# Mutating an antibody Fv against an ArsR/SmtB family regulator

The target, a metalloregulator ArsR/SmtB family transcription factor from Tissierellales: MIEKDNIKTFKALSDNNRIKILYLLKEEKSTFKNIESNLELTQPTISHHIKILKEAGLIVEEKQGKYKCYSINKLQVELVGEYIQSLSK

The starting Fv: VH: EVQLQESGAELVRPGTSVKMSCKAAGYTFSSYFMGWVKQRPGHGLEWIGDILPKKDYTNYNEKFKGKATLTADTSSSTAYMQLSSLTSEDSALYYCARGGALFNGPFDYWGQGTLVTVSA VL: DIVMTQSPASLSASVGETVTITCRASENIDSMLTWYQQKQGKSPQLLVYNADTLDEGVPSRFSGSGSGTQFSLKINSLQPEDFGSYYCQHRDFKRSTFGTGTKLEIK

Predicted structure:
């Protein structure tokens, strides 16, 4: 049941820096600057990873005051997990 | 072999409600988003909302909150949309469309549409 | 809410011509853009997803491009079956918005 966008989501998880971003966001939402501070990467590289995670639906971007904040999309993560588990049935 | 079969045309009076159905076949119904889309002649397409049956999850276009109610019956593989307090603005063709198993999937299969005509 | 604006609203062209339809988003949507084709009296059909990926069975004369706020659908060497309406769509976790539509008519 891998459909048109499912492959894109699994590919998004296949990167060390994107996994680090997800773990950073696991506990609380965070700004681009805070994500940058925790990774030794350039701003364009971090922006690229954010784009990939957003397009895969794994993170959500929202405005909080003047800042853009990112958080894990828990529903999407649950759906990915359930899909993987369904393969063992 | 994915198929979405919508219920037949409805001729209804203003102020009443109508409930239409979309019966799915050829895939695991509860695991995919189902979207609903309105089309009035000359007005293009307008997203109403989505339902994901296995999560009892609905998400509505703000414009349609209070107007549309989305439900699903997994035992019959059927999605439903009820429109309430009908006016002439609700006269339209209504499509169901299958989204992805994840939220970011496109609408890849569409029903044939249910024509609703609201007439005094 | 995101506003998706297509241009032109209507377009006349001859078989064999190449046409380009554009779609503009009111805010950055990255590549989360889908194109649908709707022939007269029929349901919409998926054409392009992820801005530039053709659905299976879609002729290679169709191509999508763009990211951010500006997107295009190009149809090379129009065929009689290409006439109809075209809609772009943005879709994310919370929102889905169709573009205003482009009607492609035979000249």
């Amino acid at each position: 049941m891998i459909e048109k966008d499912n492959i894109k989501t699994f590919k998004a998880l296949s990167d060390n820096n994107r996994i680090k971003i997800l773990y950073l966001l696991k506990e609380e939402k965070s700004t681009f600057k805070n994500i940058e501070s925790n990774l030794e990467l350039t701003q364009p590289t971090i922006s690229h990873h954010i784009k990939i995670l957003k397009e895969a639906g794994l993170i959500v971007e929202e405005k909080q005051g003047k800042y853009k904040c990112y958080s894990i999309n828990k529903l999407q993560v649950e759906l990915v997990g359930e899909y993987i588990q369904s393969l063992s049935k | 072999e994915v198929q979405l079969q919508e219920s037949g045309a409805e001729l209804v009076r203003p102020g009443t409600s109508v409930k239409m159905s979309c019966k799915a076949a050829g895939y695991t119904f509860s695991s995919y988003f189902m979207g609903w889309v309105k089309q009035r002649p000359g007005h293009g397409l307008e997203w109403i909302g989505d339902i994901l049956p296995k999560k009892d999850y609905t998400n509505y276009n703000e414009k349609f909150k209070g107007k549309a109610t989305l439900t699903a019956d997994t035992s019959s593989s059927t999605a439903y949309m009820q429109l309430s307090s009908l006016t002439s603005e609700d006269s339209a063709l209504y499509y169901c469309a299958r989204g992805g198993a994840l939220f970011n999937g496109p609408f890849d299969y569409w029903g044939q549409g249910t024509l609703v005509t609201v007439s005094a | 809410d995101i506003v998706m604006t297509q241009s032109p609203a209507s377009l006349s062209a001859s078989v064999g011509e190449t046409v380009t339809i554009t779609c503009r988003a009111s805010e950055n949507i990255d590549s989360m853009l889908t194109w649908y084709q709707q022939k007269q009296g029929k349901s919409p059909q998926l054409l392009v997803y992820n801005a530039d990926t053709l659905d299976e069975g879609v002729p290679s004369r169709f191509s999508g491009s763009g990211s951010g706020t500006q997107f295009s659908l190009k149809i090379n060497s129009l065929q009689p079956e290409d006439f109809g309406s075209y809609y772009c769509q943005h879709r994310d976790f919370k929102r889905s918005t169709f573009g205003t539509g482009t009607k492609l008519e035979i000249k």

Binder residues are marked HC (heavy chain) or LC (light chain) and numbered sequentially along each chain; unmarked residues are the target's. All structures and binding effects here come from computation rather than experiment.

The site is mostly helical. HC CDR-H3 lies against N6, T9, L79 and V80, while CDR-H2 covers L75 and pairs lysines with E78 and E82. LC CDR-L1 faces a charged patch of K51, K54 and E55. Each mutant is compared with the parent, meaning the best design so far.

## HC Y32S + G105P

Binding is predicted to hold steady versus the parent, which stays. HC Y32 packs against M1 and E3 and hydrogen-bonds to E3, whereas serine only grazes E3. Proline at HC 105 loses the backbone hydrogen bond to D5. Those contacts seem dispensable, unless a new one between LC N50 and K8 compensates.

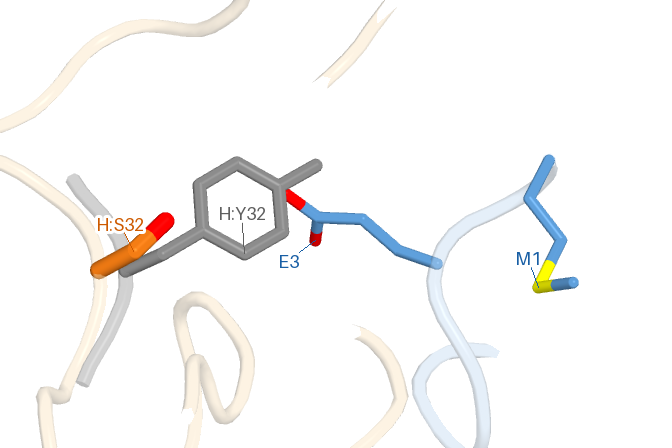
HC Y32S near M1 and E3, with the old side chain gray, the new one orange and target residues blue. The close-ups each come from a single predicted structure, whose polar contacts are dashed; the text follows the consensus of the predictions, so the two can differ.

## HC G105R + LC D30Y

This pair is predicted to enhance affinity and becomes the parent. HC R105 reaches much further than glycine, forming a salt bridge with D5 and hydrogen bonds to N6 and T9. LC Y30 gives up aspartate's salt bridge with K54, but packs along K51, K54 and E55 without placing a negative charge beside E55. Either mutation could be responsible.

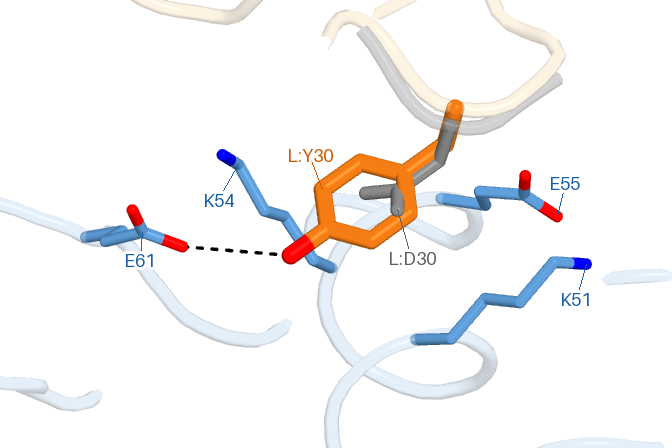
LC D30Y beside K51, K54, E55 and E61.

## HC Y32P + L102I

Following these mutations, the target is expected to be bound worse than by the parent. Isoleucine at HC 102 keeps V80 and picks up Q76, but loses N6, T9 and L79, perhaps because it branches too near the backbone. HC P32 also drops the hydrogen bond to E3.

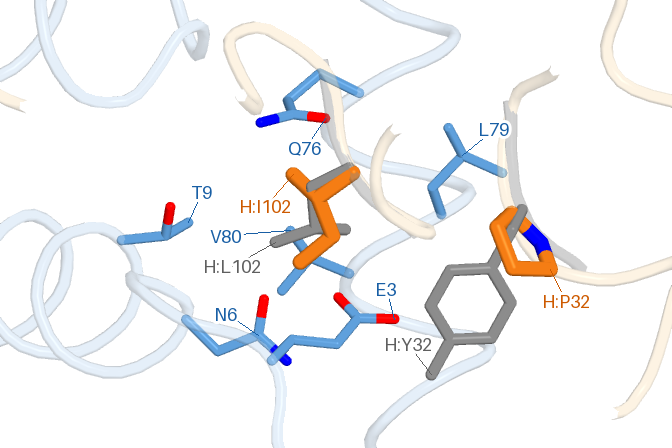
HC L102I and Y32P with E3, N6, T9, Q76, L79 and V80.

## HC L102Y + LC Y30V + Y49V + E56S

The predicted change in binding is a decrease. HC Y102 hydrogen-bonds to N6 and adds Q76 but loses T9. The valines shorten two contacting side chains: LC 30 loses K54, and framework position LC 49 loses D5. LC 56 has no lasting contact either way. The tyrosine at HC 102 cannot be judged separately.

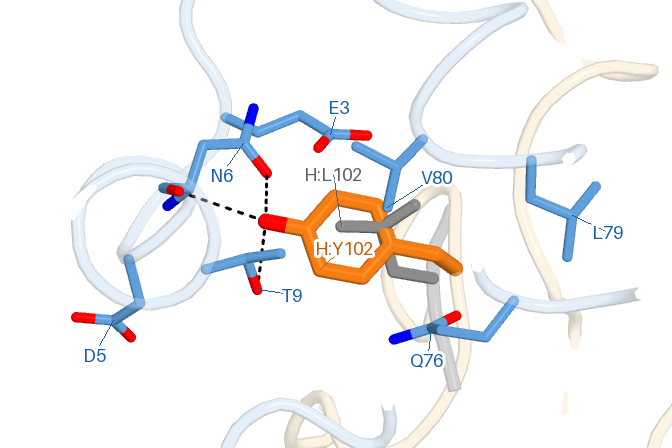
HC L102Y among E3, D5, N6, T9, Q76, L79 and V80.

## HC F33L + L102G

This form is modelled to grip the target far less tightly. In the parent, both residues pack against L79, and HC L102 also touches N6, T9 and V80. The mutant has no reliable pose, so its contacts are unknown, but removing so much hydrophobic bulk plausibly undermines the interface.

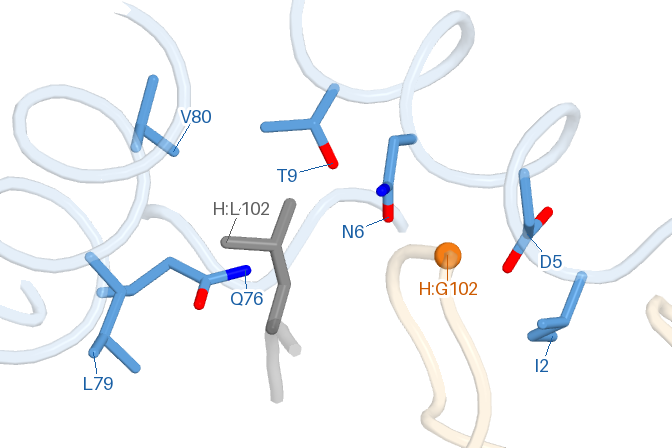
HC L102G laid onto the parent's pose, with I2, D5, N6, T9, Q76, L79 and V80.

## HC Y57H + R105S + LC E56G + F93L

Swapping these in leaves an about equally good predicted binder, and the parent stays. HC H57 still packs on L75, LC L93 trades V60 for G57 and N73, and LC 56 remains out of contact. HC S105 loses arginine's whole polar network, while HC N104 gains a backbone hydrogen bond to K8. The arginine thus looks replaceable here.

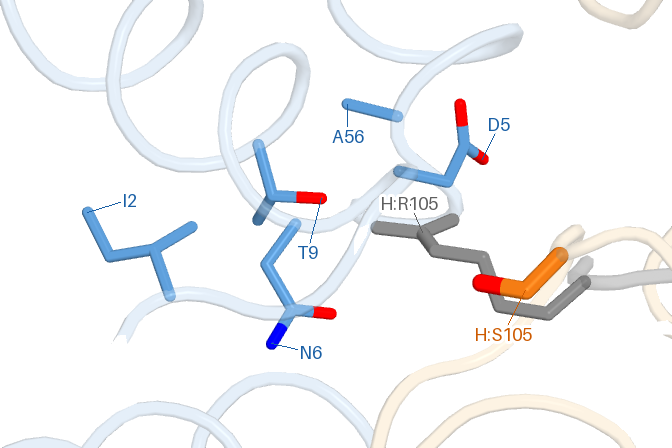
HC R105S with I2, D5, N6, T9 and A56.

## HC L102M + LC Y30R

Predicted binding deteriorates versus the parent. HC M102 reaches F10 and Y83 but leaves L79. LC R30 forms a salt bridge with E55, yet sits near the positive K51 and loses K54. In this mixed patch, either charge probably meets a repelling neighbour.

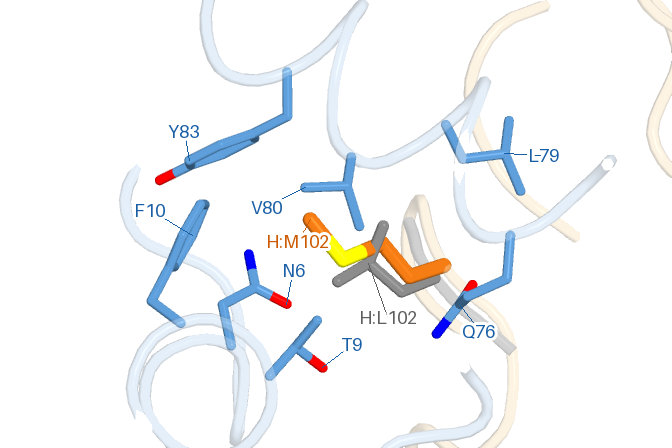
HC L102M among N6, T9, F10, Q76, L79, V80 and Y83.

## HC K54Y + R105K

These two are predicted to reduce affinity. HC Y54 replaces a salt bridge to E82 with packing alone, and neighbouring HC K55 slips off L75 and L79. HC K105 keeps the D5 salt bridge but not the hydrogen bonds to N6 and T9. Since an earlier mutant tolerates serine at HC 105, I suspect the CDR-H2 mutation more.

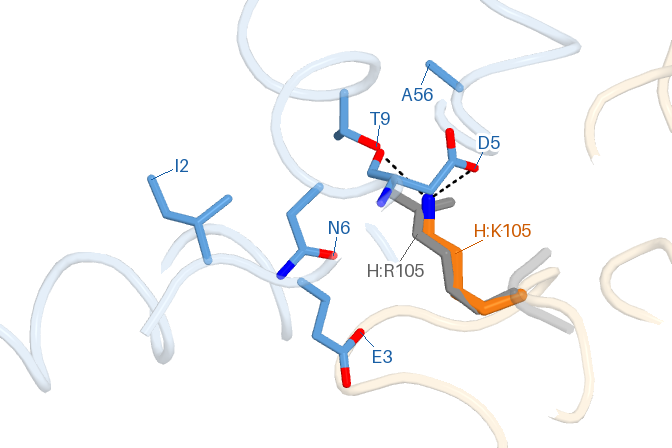
HC R105K with I2, E3, D5, N6, T9 and A56.

## HC F103Y + LC K94P

With this pair, the target is expected to be bound better, and the mutant becomes the parent. Oddly, HC Y103 keeps only its backbone hydrogen bond to Q76, losing packing on L75, Q76 and L79. LC P94 makes no stable contact, where lysine only brushed the target. However, LC D92 now forms a salt bridge with K54, and LC M32 packs against that lysine too. Proline may help by reshaping CDR-L3.

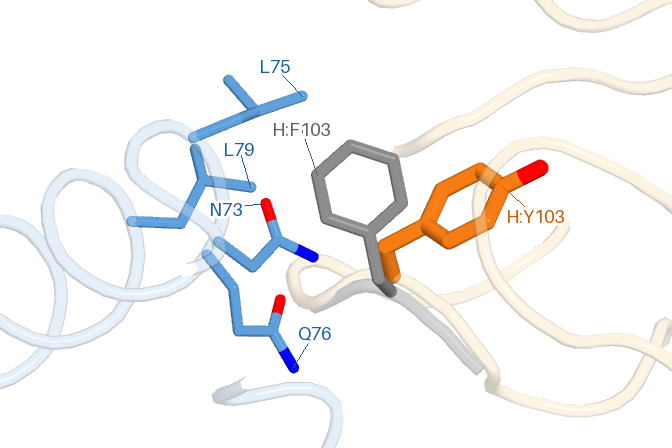
HC F103Y beside N73, L75, Q76 and L79.

## HC F33L + LC D55Q

Computed binding goes down. HC L33 no longer reaches L79, and neutral LC Q55 loses the salt bridge with K4, which also comes away from HC D108, LC L46 and LC Y49. New contacts from CDR-H3 to D5, Q76 and L79 apparently fail to compensate.

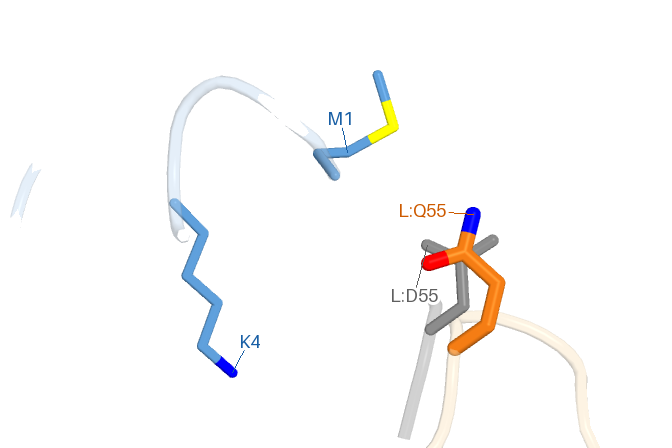
LC D55Q near M1 and K4.

## HC G26Q + A101Y + L102F + D108L

This mutant is modelled to grip more tightly and takes over as the parent. HC A101 offers only a backbone hydrogen bond to E3, whereas tyrosine packs on L79 and Y83 and hydrogen-bonds to the backbone of both. HC F102 keeps all of leucine's partners and adds Q76. HC L108 moves from K4 to the hydrophobic I2, and HC 26 stays out of contact. Broader hydrophobic coverage is the likely benefit, though no single mutation is isolated.

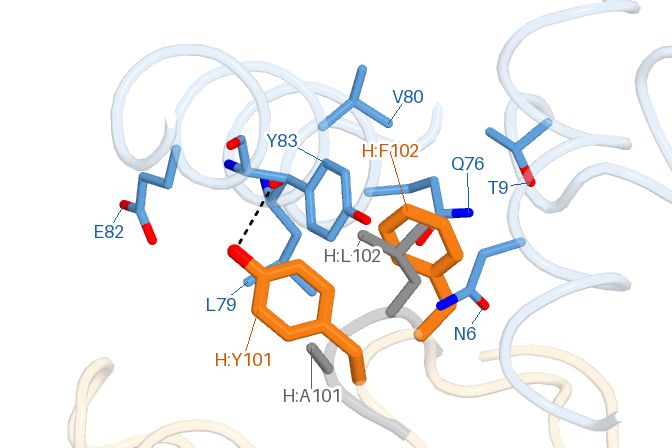
HC L102F and A101Y against N6, T9, Q76, L79, V80, E82 and Y83.

## HC F102L + LC Y30D

Restoring these two starting residues leaves a much weaker predicted binder. HC L102 loses N6. By now LC Y30 also packs on and hydrogen-bonds to E61; aspartate loses both interactions and puts negative charge beside E55 again. It gains a salt bridge to K54, but LC D92 loses its own.

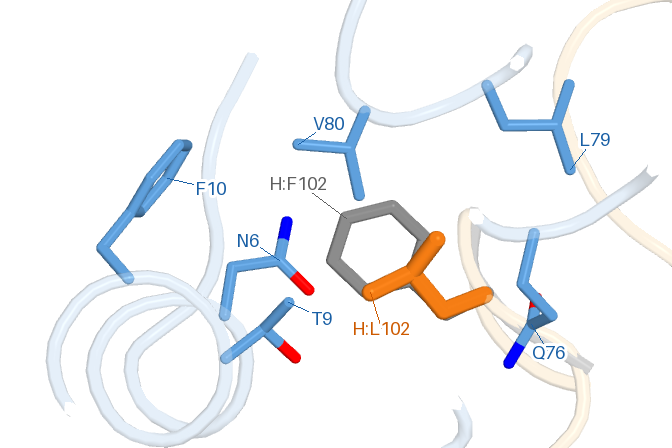
HC F102L with N6, T9, F10, Q76, L79 and V80.

## HC Y101G + LC Y30E

Predicted binding falls sharply versus the parent. Glycine at HC 101 forfeits the packing and hydrogen bonds at L79 and Y83. LC E30 loses K54 and E61 and crowds E55 with like charge, and the LC D92 salt bridge disappears again. Both mutations plausibly hurt.

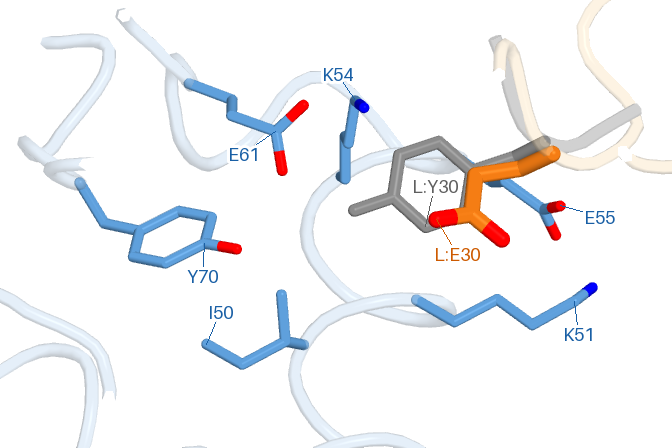
LC Y30E among I50, K51, K54, E55, E61 and Y70.

## HC Y103G + L108E

Compared with the parent, this pair is predicted to lower affinity. Direct contacts explain little: HC 103 skims Q76 either way, and HC E108 still packs on I2. Glycine may loosen the loop, since HC Y101 loses its hydrogen bond to L79, and a carboxylate may suit I2 poorly.

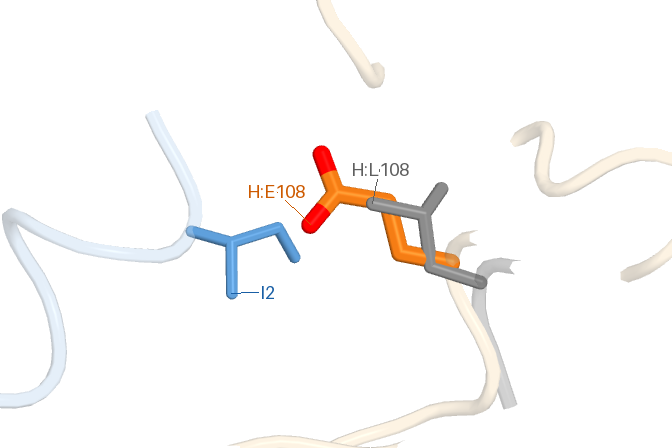
HC L108E next to I2.

## HC N104H + L108N + LC E27Y + F93P

After these mutations, the target is expected to be bound less well. HC N108 leaves I2, LC Y27 loses glutamate's salt bridge with K68, and LC P93 gives up phenylalanine's packing on V60, N73 and L75. HC H104, like the asparagine, makes only glancing contacts, offering little in return.

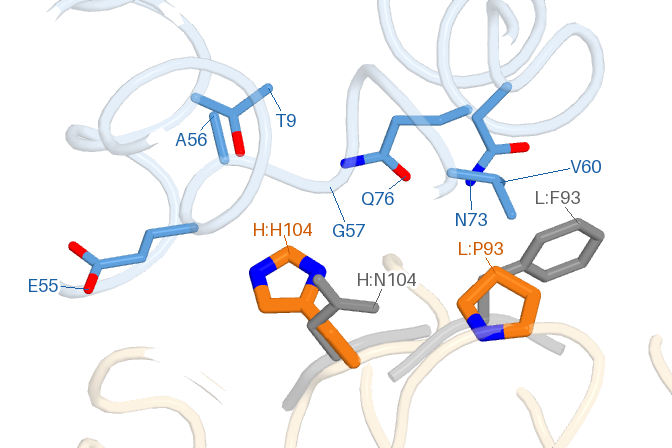
HC N104H and LC F93P with T9, E55, A56, G57, V60, N73 and Q76.

## LC Y30W + S31K

The predicted effect on binding is a drop. LC W30 covers the same residues as tyrosine but lacks its hydrogen bond to E61. LC K31 keeps the backbone hydrogen bond to E55 without adding a salt bridge. The missing hydroxyl may matter, as may the extra positive charge near the target's lysines.

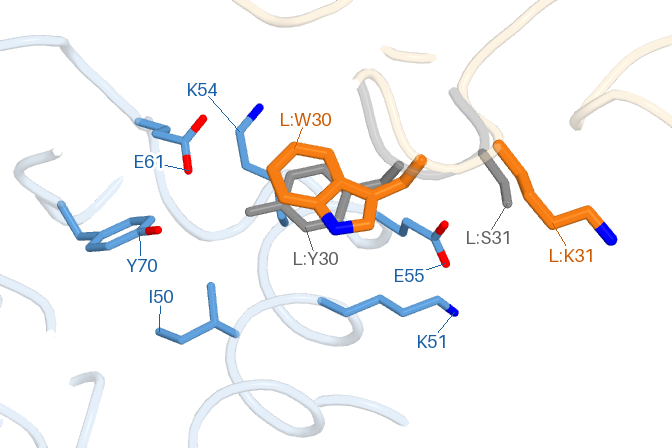
LC Y30W and S31K with I50, K51, K54, E55, E61 and Y70.

## HC R105Q + LC D92I

This form is modelled to hold the target less tightly. Two salt bridges go: HC Q105 trades D5 for a hydrogen bond to the E3 backbone, and LC I92 scarcely reaches K54. LC Y30 also loses E61. A recovered salt bridge between LC D55 and K4 seems insufficient to offset this.

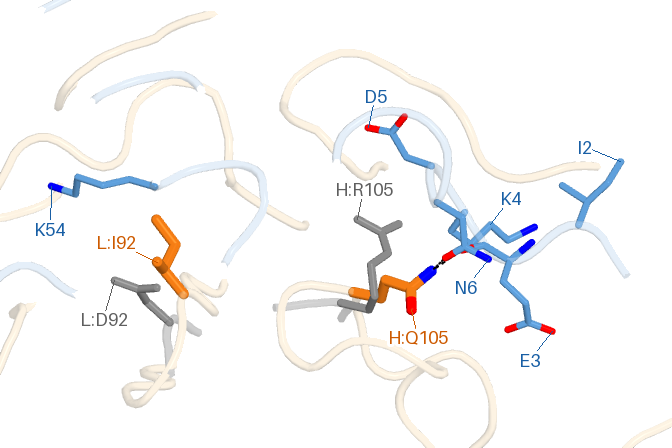
HC R105Q and LC D92I with I2, E3, K4, D5, N6 and K54.

## The overall best design

The best design carries HC G26Q + A101Y + L102F + F103Y + G105R + D108L and LC D30Y + K94P. It is predicted to bind far better than the start, with a confidently modelled interface.

Its sequence: VH: EVQLQESGAELVRPGTSVKMSCKAAQYTFSSYFMGWVKQRPGHGLEWIGDILPKKDYTNYNEKFKGKATLTADTSSSTAYMQLSSLTSEDSALYYCARGGYFYNRPFLYWGQGTLVTVSA VL: DIVMTQSPASLSASVGETVTITCRASENIYSMLTWYQQKQGKSPQLLVYNADTLDEGVPSRFSGSGSGTQFSLKINSLQPEDFGSYYCQHRDFPRSTFGTGTKLEIK

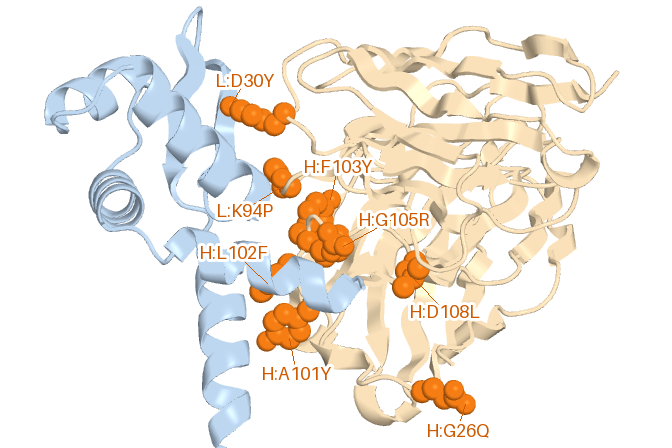
The whole final complex, with the target pale blue, the binder pale orange and side chains that differ from the start as orange spheres.

## What this target wants

The predictions favor aromatic coverage of the helical surface around L79: phenylalanine at HC 102 spanning N6, T9, Q76, L79 and V80, tyrosine at HC 101 reaching Y83, and phenylalanine retained at HC 33. At the charged patch they favor tyrosine at LC 30, which packs along K51, K54 and E55 and hydrogen-bonds to E61.

Around these, the preferred design pairs HC K54 and K55 with E82 and E78, LC D92 with K54, and LC E27 with K68, and sets HC L108 against I2. HC R105 complements D5, although one mutant manages without it.

The predictions argue against shrinking HC 33, 101 or 102, putting either charge at LC 30, or stripping the salt bridges at E82 and K54. Every mutant changes several residues, so these preferences are inferred from combinations.